The target is a DUF2281 domain-containing protein from the Bacteroidota/Chlorobiota group.

Target sequence (possibly one domain of the protein): MTRAEQTRLFEDLAPLQVRMSPKDGETFAALLQRHKDEEELDAHSSERLRQLHSAYKPAKNRQELELLWQKIASGRKDVS

Starting nanobody, numbered sequentially along the chain: QVQLVESGGGLVQAGGSLRLSCAASGRYLSLYVFGWFRQAPGKEREFVAAIRWSGGSPYYADSVKGRFTISRDNAKNTVYLQMNSLKPEDTAVYYCAATTKYYGVTSAGTWDYWGQGTQVTVSS

Structure prediction before any mutation:
């Protein structure tokens, strides 16, 4: 997976952080930190990122993402 | 790593306008939410405004809504705060900040990177 592809997957997922389960949120946070630190994601980590992206598919409806932003910007992350 | 440098502060009369700039440098800026906080003497840092680098509507504190506008210029890696109808109560050091968290942005603890601040003084 190229760094450009990785960045796109993180860009798609970042607005959806509040919807992630606690376990998935921890996985996402760890992968994102490695990406920000310029660490290469190995094959296992790359597959975990693709699995998150499939599970939390970026909404094609921009209105939904915008409403989510306005609702959660001030609030704590809600996890179930 | 993200580095943030504010500029544009100064002295302005009440009712006046001022535009602050925050020059951002670093990798992966598209993943970040950017924001402005302010701190008056003897007070805690107060949230002012936030904007996602990727786009979308900004989020504002009620005390500045309608008077302040946060914006970004992705080509210049710069975030702006346009401040209109300034009041003496707006006097503070203004800080630019950045985070990859898309929630809880009104809390100073959410933010990972901070600039050094720029002084804004509004005289009556």
């Amino acid at each position: 997976m190229t760094r450009a592809e990785q960045t796109r997957l993180f860009e798609d997922l970042a607005p959806l952080q509040v919807r992630m389960s606690p376990k998935d949120g921890e996985t996402f946070a760890a992968l994102l930190q490695r990406h920000k630190d310029e660490e290469e994601l190995d094959a296992h980590s790359s597959e975990r990122l693709r699995q998150l992206h499939s599970a939390y598919k970026p909404a094609k409806n921009r209105q939904e993402l915008e409403l989510l932003w306005q609702k959660i910007a001030s609030g704590r992350k809600d996890v179930s | 790593q993200v580095q943030l440098v504010e500029s544009g502060g100064g002295l302005v009369q009440a009712g006046g306008s001022l535009r602050l700039s925050c020059a951002a440098s670093g990798r992966y800026l598209s993943l970040y939410v950017f924001g402005w906080f302010r701190q008056a003497p003897g007070k805690e840092r107060e949230f002012v405004a936030a904007i996602r680098w990727s786009g979308g509507s900004p989020y504002y504190a009620d005390s500045v809504k309608g008077r302040f506008t946060i914006s970004r210029d992705n080509a210049k890696n710069t975030v702006y705060l346009q401040m209109n109808s300034l009041k003496p109560e707006d006097t503070a050091v203004y800080y630019c900040a950045a985070t990859t968290k898309y929630y809880g942005v009104t809390s100073a603890g959410t933010w990972d990177y901070w600039g050094q601040g720029t002084q804004v003084t509004v005289s009556s």

All structures and outcomes described here are predicted by a model, and none has been measured in an experiment.

## Variant 1: position 100

The mutation T to L at position 100, in CDR3, is predicted to diminish binding. T100 lies against target L32 and K36, hydrogen bonding to K36 and, through its backbone, to target Q17. The variant cannot be placed reliably on the target. Leucine is bulkier and has no hydroxyl, so this site may prefer a small polar side chain. The starting design remains the baseline.

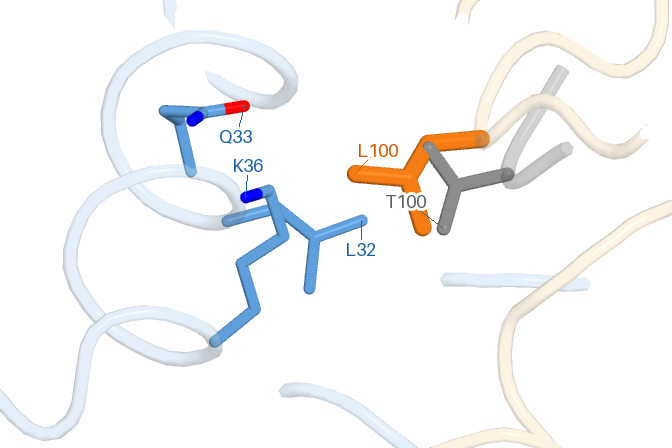
T to L at position 100 near target L32, Q33 and K36, with the old side chain in gray, the new one in orange and target residues in blue. In every panel, a dashed line is a polar contact in that particular model; the description keeps to bonds found in a majority of the models.

## Variant 2: position 28

With Y to G at position 28, in CDR1, the nanobody is less likely to bind, by the model. Y28 rests against target H35, K36 and E38 and hydrogen bonds to R3 and E38. Glycine makes no stable contact, and neighboring binder R27 loses its salt bridge to E38. The tyrosine probably both covers this patch and steadies the loop. The baseline is unchanged.

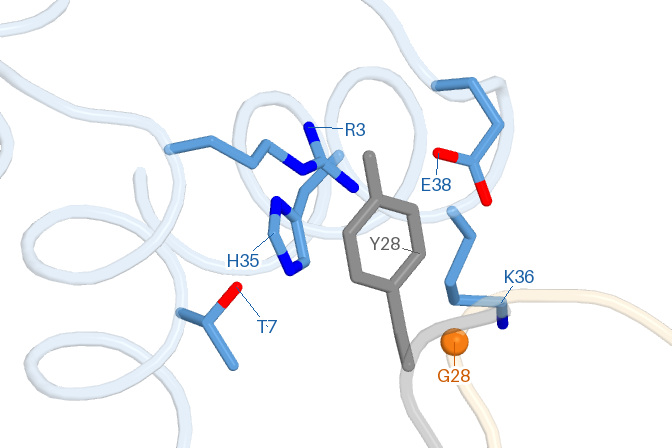
Y to G at position 28, with target R3, T7, H35, K36 and E38.

## Variant 3: positions 30 and 32

Combining S to E at position 30 with Y to I at position 32 is predicted to diminish binding greatly. In CDR1, S30 hydrogen bonds to target E11, while Y32 only grazes target K36. The variant has no dependable binding mode. A glutamate beside E11 could be repelled, although its effect cannot be separated from the loss of the tyrosine. Neither mutation is kept.

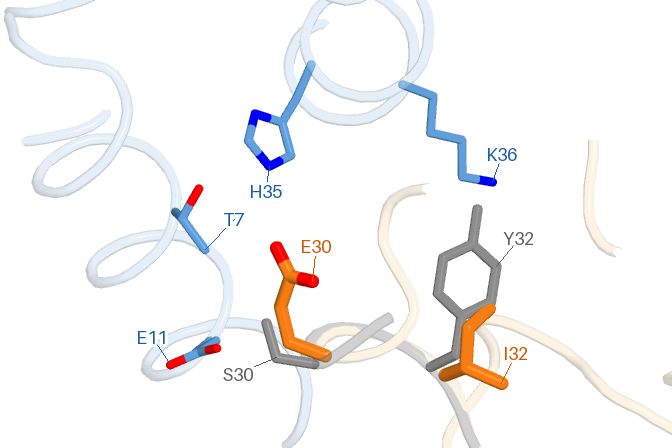
S to E at position 30 and Y to I at position 32, with target T7, E11, H35 and K36.

## Variant 4: position 59

Y to E at position 59, in CDR2, leaves predicted binding about the same. Y59 contacts target W69, A73 and S74 and hydrogen bonds to S74, whereas glutamate only rests against S74. Binder S30 also loses its packing with target E11, and binder P58 its backbone hydrogen bond to target Q70. These contacts appear dispensable, but the baseline retains Y59.

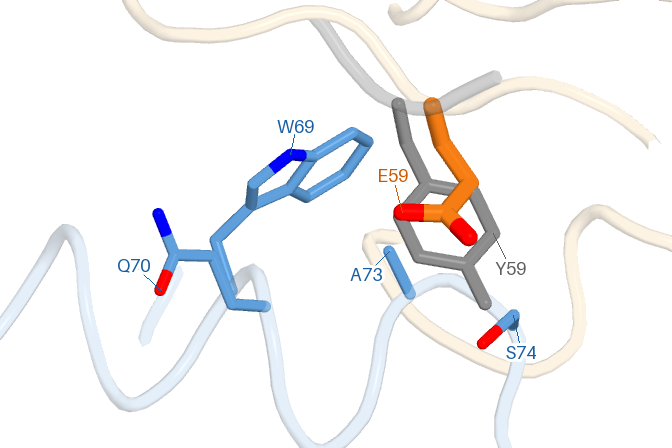
Y to E at position 59, with target W69, Q70, A73 and S74.

## Variant 5: position 31

A nanobody carrying L to N at position 31 is less likely to bind, by the model. L31, in CDR1, sits against F10 and E11 on a target helix, and with asparagine the placement becomes uncertain. A polar amide is probably a poor substitute for leucine next to the phenylalanine ring. The baseline keeps L31.

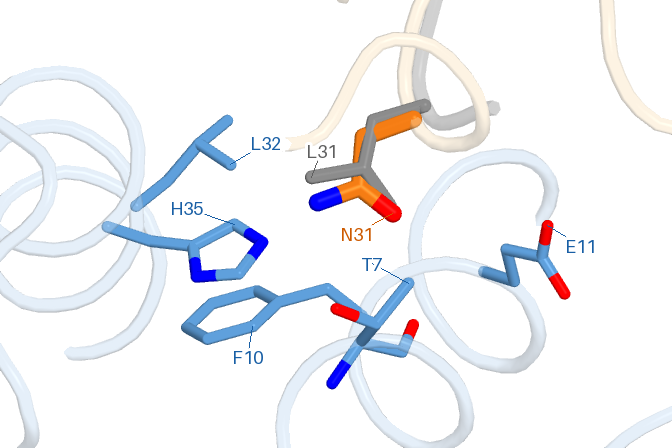
L to N at position 31, with target T7, F10, E11, L32 and H35.

## Variant 6: positions 102 and 112

Together, Y to T at position 102 and D to P at position 112 are predicted to diminish binding. In CDR3, Y102 covers target A14 and P15, and D112 has only a marginal contact with target K36. No reliable complex emerges for the variant. Threonine offers less surface and proline could distort the loop, so either may be responsible. Both are discarded.

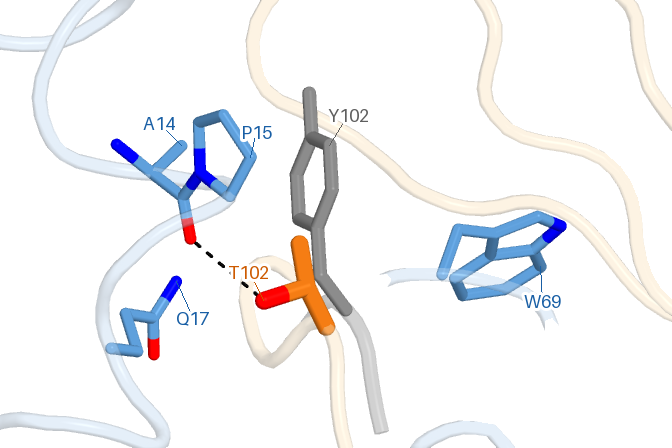
Y to T at position 102, with target A14, P15, Q17 and W69.

## Variant 7: positions 31 and 58

L to R at position 31, paired with P to S at position 58, makes the nanobody much less likely to bind, by the model. In the baseline, L31 meets target F10 and E11, and the backbone of P58 hydrogen bonds to target Q70. The variant's position on the target is unresolved. Like variant 5, it may suffer from a polar group beside F10, but removing the proline could also loosen CDR2. The baseline stands.

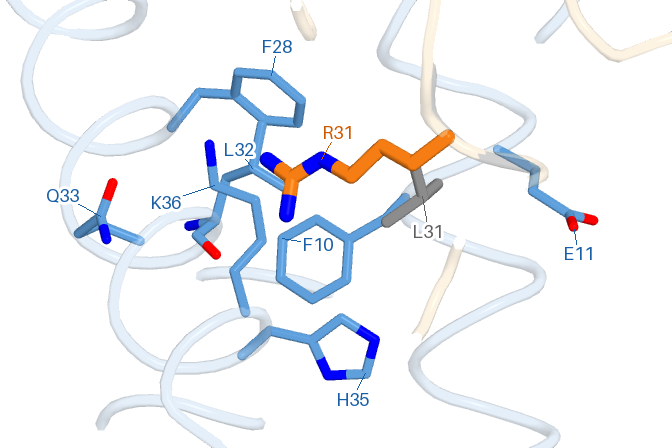
L to R at position 31, with the variant laid onto the earlier design's pose near target F10, E11, F28, L32, H35 and K36.

## Variant 8: position 30

S to R at position 30 is predicted to boost binding. Arginine stays against target E11 and replaces the serine's hydrogen bond with a salt bridge, a plausible source of the gain. Binder Y28, Y102 and Y103 pick up contacts with target T7, Q17 and R76, respectively. Meanwhile, binder V33 eases away from target W69, and Y103 from I72 and K77. This variant becomes the baseline.

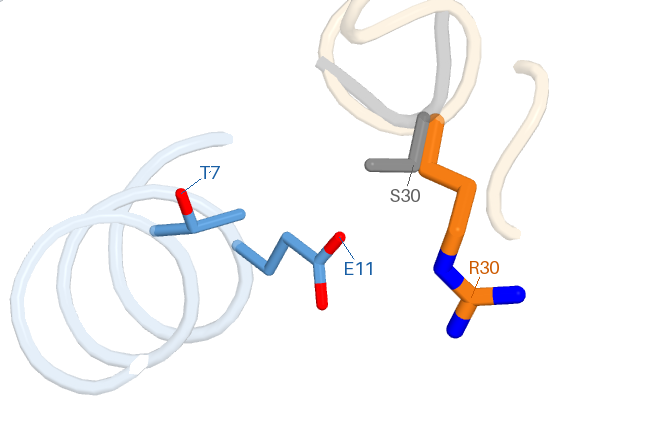
S to R at position 30, with target T7 and E11.

## Variant 9: positions 27 and 102

The pair R to D at position 27 and Y to F at position 102 is predicted to diminish binding sharply. R27 forms a salt bridge with E38 in a target loop, and Y102 lies over target A14, P15 and Q17. The variant cannot be positioned with confidence. Aspartate would set like charge against E38, and phenylalanine keeps the ring but lacks the hydroxyl. The charge reversal is the more drastic change, though neither is tested alone and neither is kept.

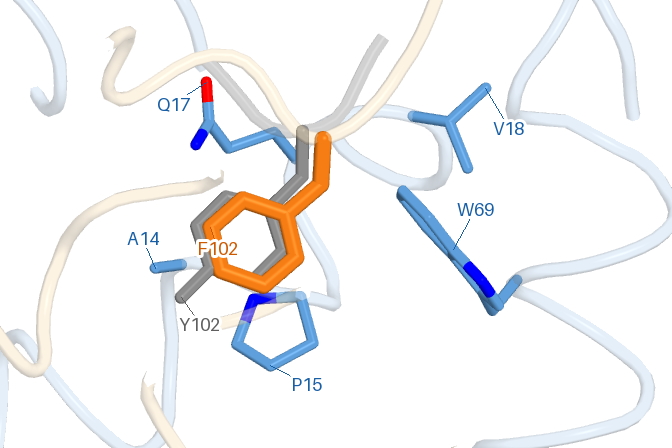
Y to F at position 102, with target A14, P15, Q17, V18 and W69.

## Variant 10: position 30

By the model, R to Y at position 30 makes the nanobody less likely to bind. Tyrosine contacts target T7 and E11 but cannot form the salt bridge. Binder Y28 loses target T7, L31 loses E11, and Y103 trades R76 for I72. This suggests that positive charge serves better than bulk alone beside E11. R30 stays in the baseline.

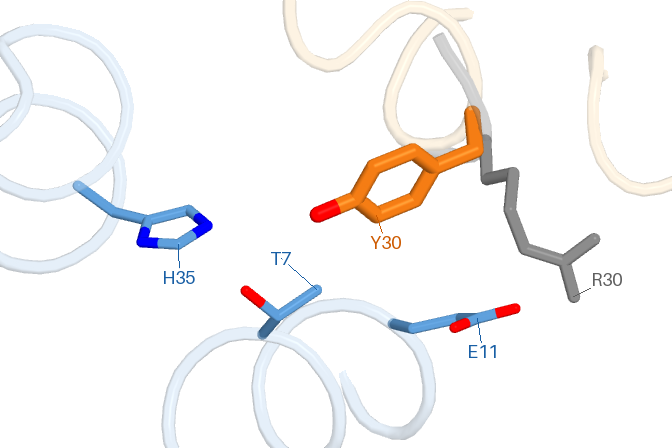
R to Y at position 30, with target T7, E11 and H35.

## Variant 11: position 105

Changing V to S at position 105, in CDR3, is predicted to diminish binding greatly. V105 sits against target A73, and their backbones share a hydrogen bond. Serine leaves the complex poorly defined. Since it could in principle make the same backbone bond, the loss probably reflects valine's nonpolar, branched side chain. The baseline is unchanged.

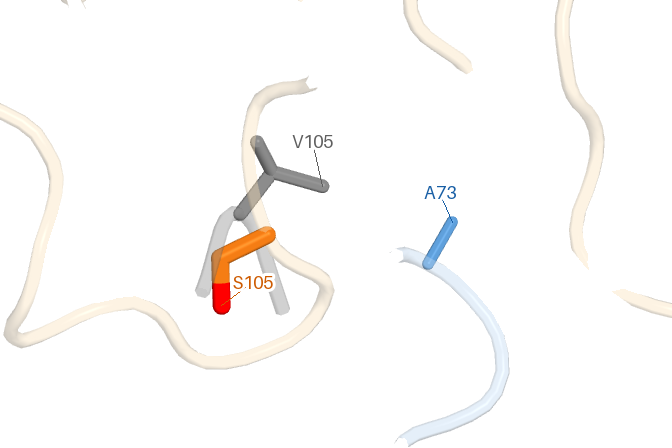
V to S at position 105, with target A73.

## Variant 12: positions 33 and 52

With V to Y at position 33 and R to Q at position 52, the nanobody is far less likely to bind, by the model. Y33 rests on target W69, which valine only brushes. Q52 contacts target P15, giving up the arginine's contact with W69 and salt bridge to E66.

Binder S54 gains a backbone hydrogen bond to target R62, but S57 and T100 lose theirs to E66 and Q17. Binder Y102 moves from target A14 toward V18 and I72. The interface appears to shift, perhaps to accommodate the larger ring, but neither mutation can be singled out. Both are dropped.

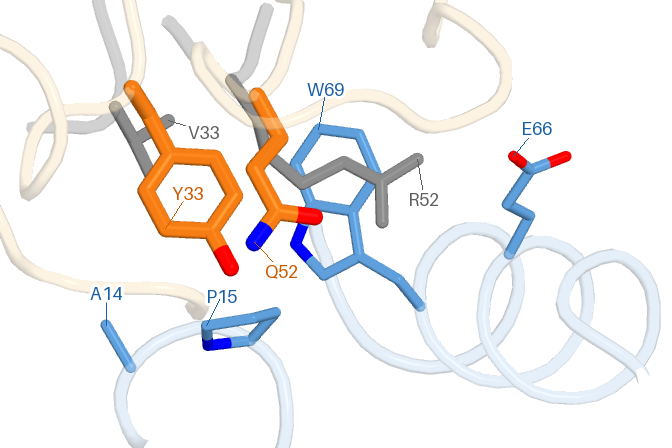
R to Q at position 52 and V to Y at position 33, with target A14, P15, E66 and W69.

## Variant 13: position 102

On its own, Y to D at position 102 is predicted to diminish binding severely. Y102 spans target A14, P15 and Q17, and the variant has no trustworthy placement. A short, charged side chain probably covers this largely nonpolar patch poorly. The baseline retains the tyrosine.

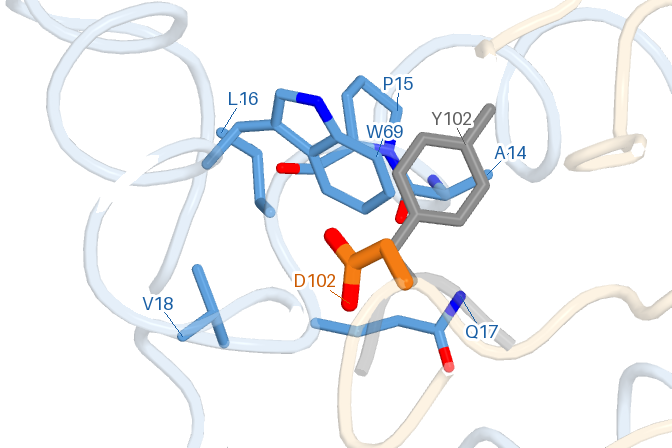
Y to D at position 102, with target A14, P15, L16, Q17, V18 and W69.

## Variant 14: position 101

K to Y at position 101, in CDR3, yields a nanobody that is less likely to bind, by the model. Both residues merely skim target Q17. Binder V33 and Y102 gain contacts with target W69, and binder G104 gains a backbone hydrogen bond with target I72, so the contacts do not explain the decline. The baseline keeps K101.

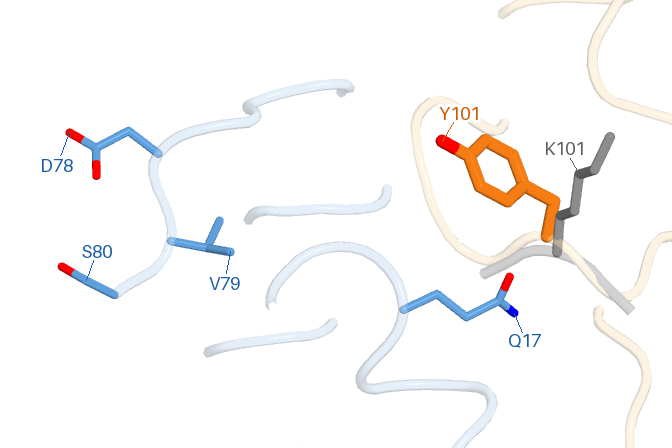
K to Y at position 101, with target Q17, D78, V79 and S80.

## Variant 15: positions 105 and 106

V to I at position 105, together with T to R at position 106, is predicted to boost binding. Isoleucine loses the backbone hydrogen bond to target A73 but contacts both A73 and W69. Arginine keeps the threonine's contact with target S74 and adds hydrogen bonds to the backbone of A73 and S74.

Binder V33 and A50 now meet target W69, and R52 reaches L65, while Y28 loses T7, and S57 and P58 lose their hydrogen bonds to Q70. Fuller coverage of W69 and arginine's bonds at the helix end may both help, but their contributions cannot be separated. Both mutations enter the baseline.

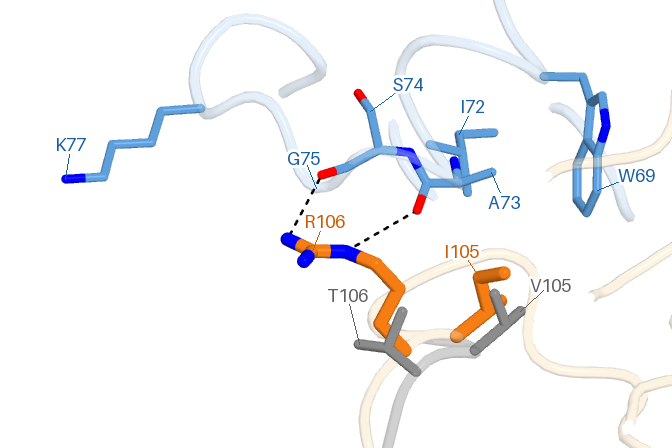
V to I at position 105 and T to R at position 106, with target W69, I72, A73, S74, G75 and K77.

## Variant 16: position 52

After R to D at position 52, in CDR2, the nanobody is more likely to bind, by the model. Aspartate stays against target W69 but gives up the arginine's contact with L65 and salt bridge to E66. Binder S57 also loses its hydrogen bonds to E66, and A50 its contact with W69.

In exchange, binder Y102 reaches target I72, and G104 and I105 form backbone hydrogen bonds with it. The shorter side chain may let CDR3 settle against this helix, although shortening to glutamine, alongside Y33, brought no benefit in variant 12. D52 joins the baseline.

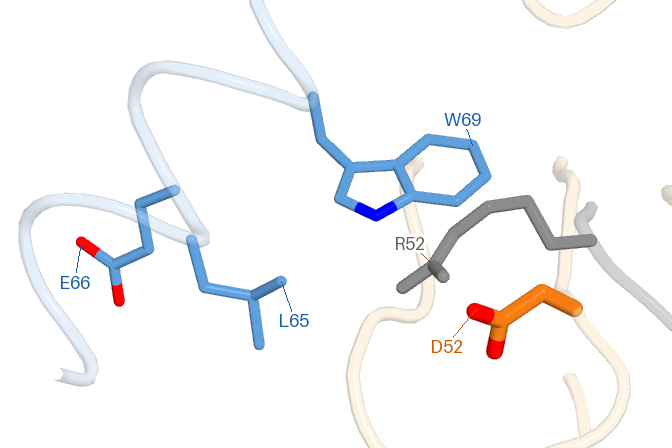
R to D at position 52, with target L65, E66 and W69.

## Variant 17: positions 30 and 57

R to N at position 30 combined with S to V at position 57 is predicted to diminish binding greatly. R30 touches target E11, though without a salt bridge in this baseline, and N30 keeps the contact and adds a hydrogen bond. S57 contacts target L65 and W69 and hydrogen bonds to W69, whereas V57 rests against E66 and W69 without that bond. Binder G104 and I105 lose their backbone bonds to target I72. Lost charge at position 30 or added bulk at 57 could be responsible, and neither mutation is kept.

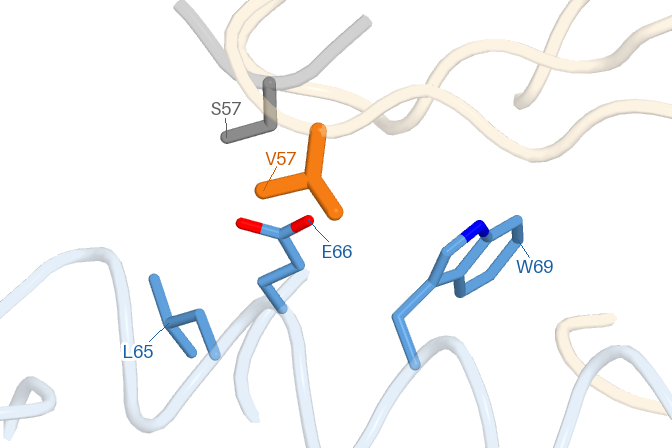
S to V at position 57, with target L65, E66 and W69.

## Variant 18: position 57

S to G at position 57 has little effect on predicted binding. Glycine gives up the serine's contact with target L65 and hydrogen bond to W69, and only grazes the tryptophan. The hydroxyl therefore seems unnecessary, and its removal alone is unlikely to explain variant 17. The baseline retains S57.

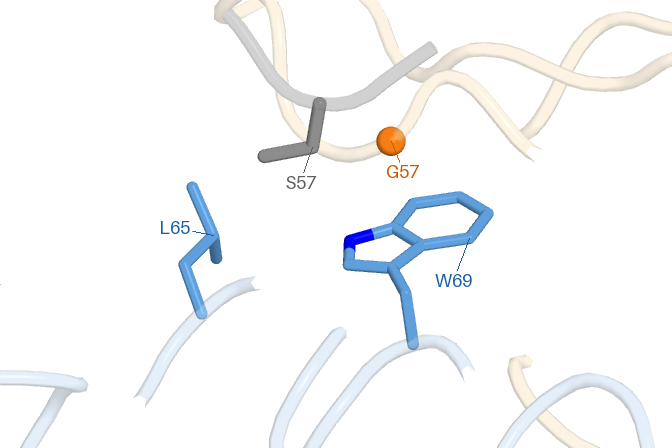
S to G at position 57, with target L65 and W69.

## Variant 19: positions 28 and 105

A variant with Y to S at position 28 and I to Y at position 105 is much less likely to bind, by the model. Y28 covers target H35, K36 and E38 and hydrogen bonds to E38, while I105 fits against target W69, I72 and A73. No convincing arrangement is found for the variant. Serine removes the ring, as glycine did in variant 2, and tyrosine may be too large at position 105, so either could contribute. The baseline is unchanged.

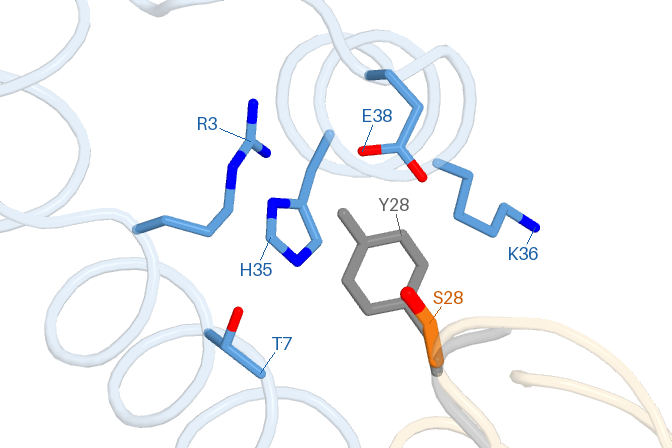
Y to S at position 28, with the variant laid onto the earlier design's pose near target R3, T7, H35, K36 and E38.

## Final design and target preferences

The best design is variant 16, which carries S to R at position 30, R to D at position 52, V to I at position 105 and T to R at position 106. By the model, it is far more likely to bind than the starting nanobody, and its interface is predicted with confidence.

Final sequence: QVQLVESGGGLVQAGGSLRLSCAASGRYLRLYVFGWFRQAPGKEREFVAAIDWSGGSPYYADSVKGRFTISRDNAKNTVYLQMNSLKPEDTAVYYCAATTKYYGIRSAGTWDYWGQGTQVTVSS

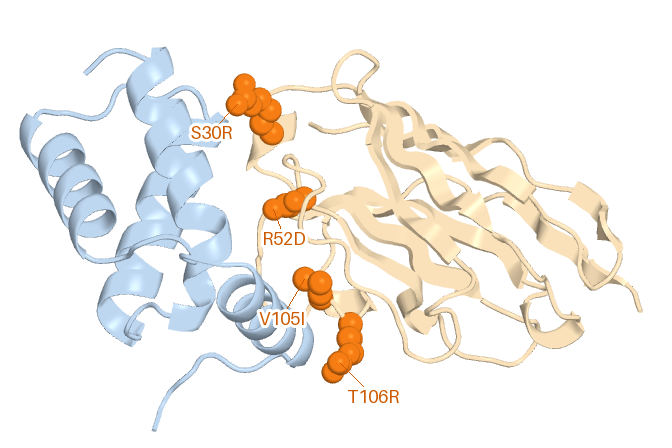
The whole final complex, with the target in pale blue, the binder in pale orange and side chains that differ from the start as orange spheres.

In CDR1, the predictions favor tyrosine at position 28 against target H35, K36 and E38, leucine at 31 beside target F10, and arginine at 30 near target E11. Binder R27 pairs with target E38, though its importance is not isolated.

In CDR3, they favor threonine over leucine at position 100, lysine over tyrosine at 101, and tyrosine at 102 across target A14, P15, W69 and I72. Position 105 appears to need a branched nonpolar side chain against target W69, I72 and A73, and isoleucine there is favored together with arginine at 106. The backbones of binder G104 and I105 bond to target I72.

In CDR2, aspartate is preferred to arginine at position 52 beside target W69, at least with I105 and R106 present. Positions 57 and 59 tolerate glycine and glutamate, respectively.

The predictions argue against removing the ring at binder position 28 and against small polar or charged residues at 31, 102 and 105. Acidic residues facing target E11 or E38 also look unfavorable, although that evidence comes only from paired mutations.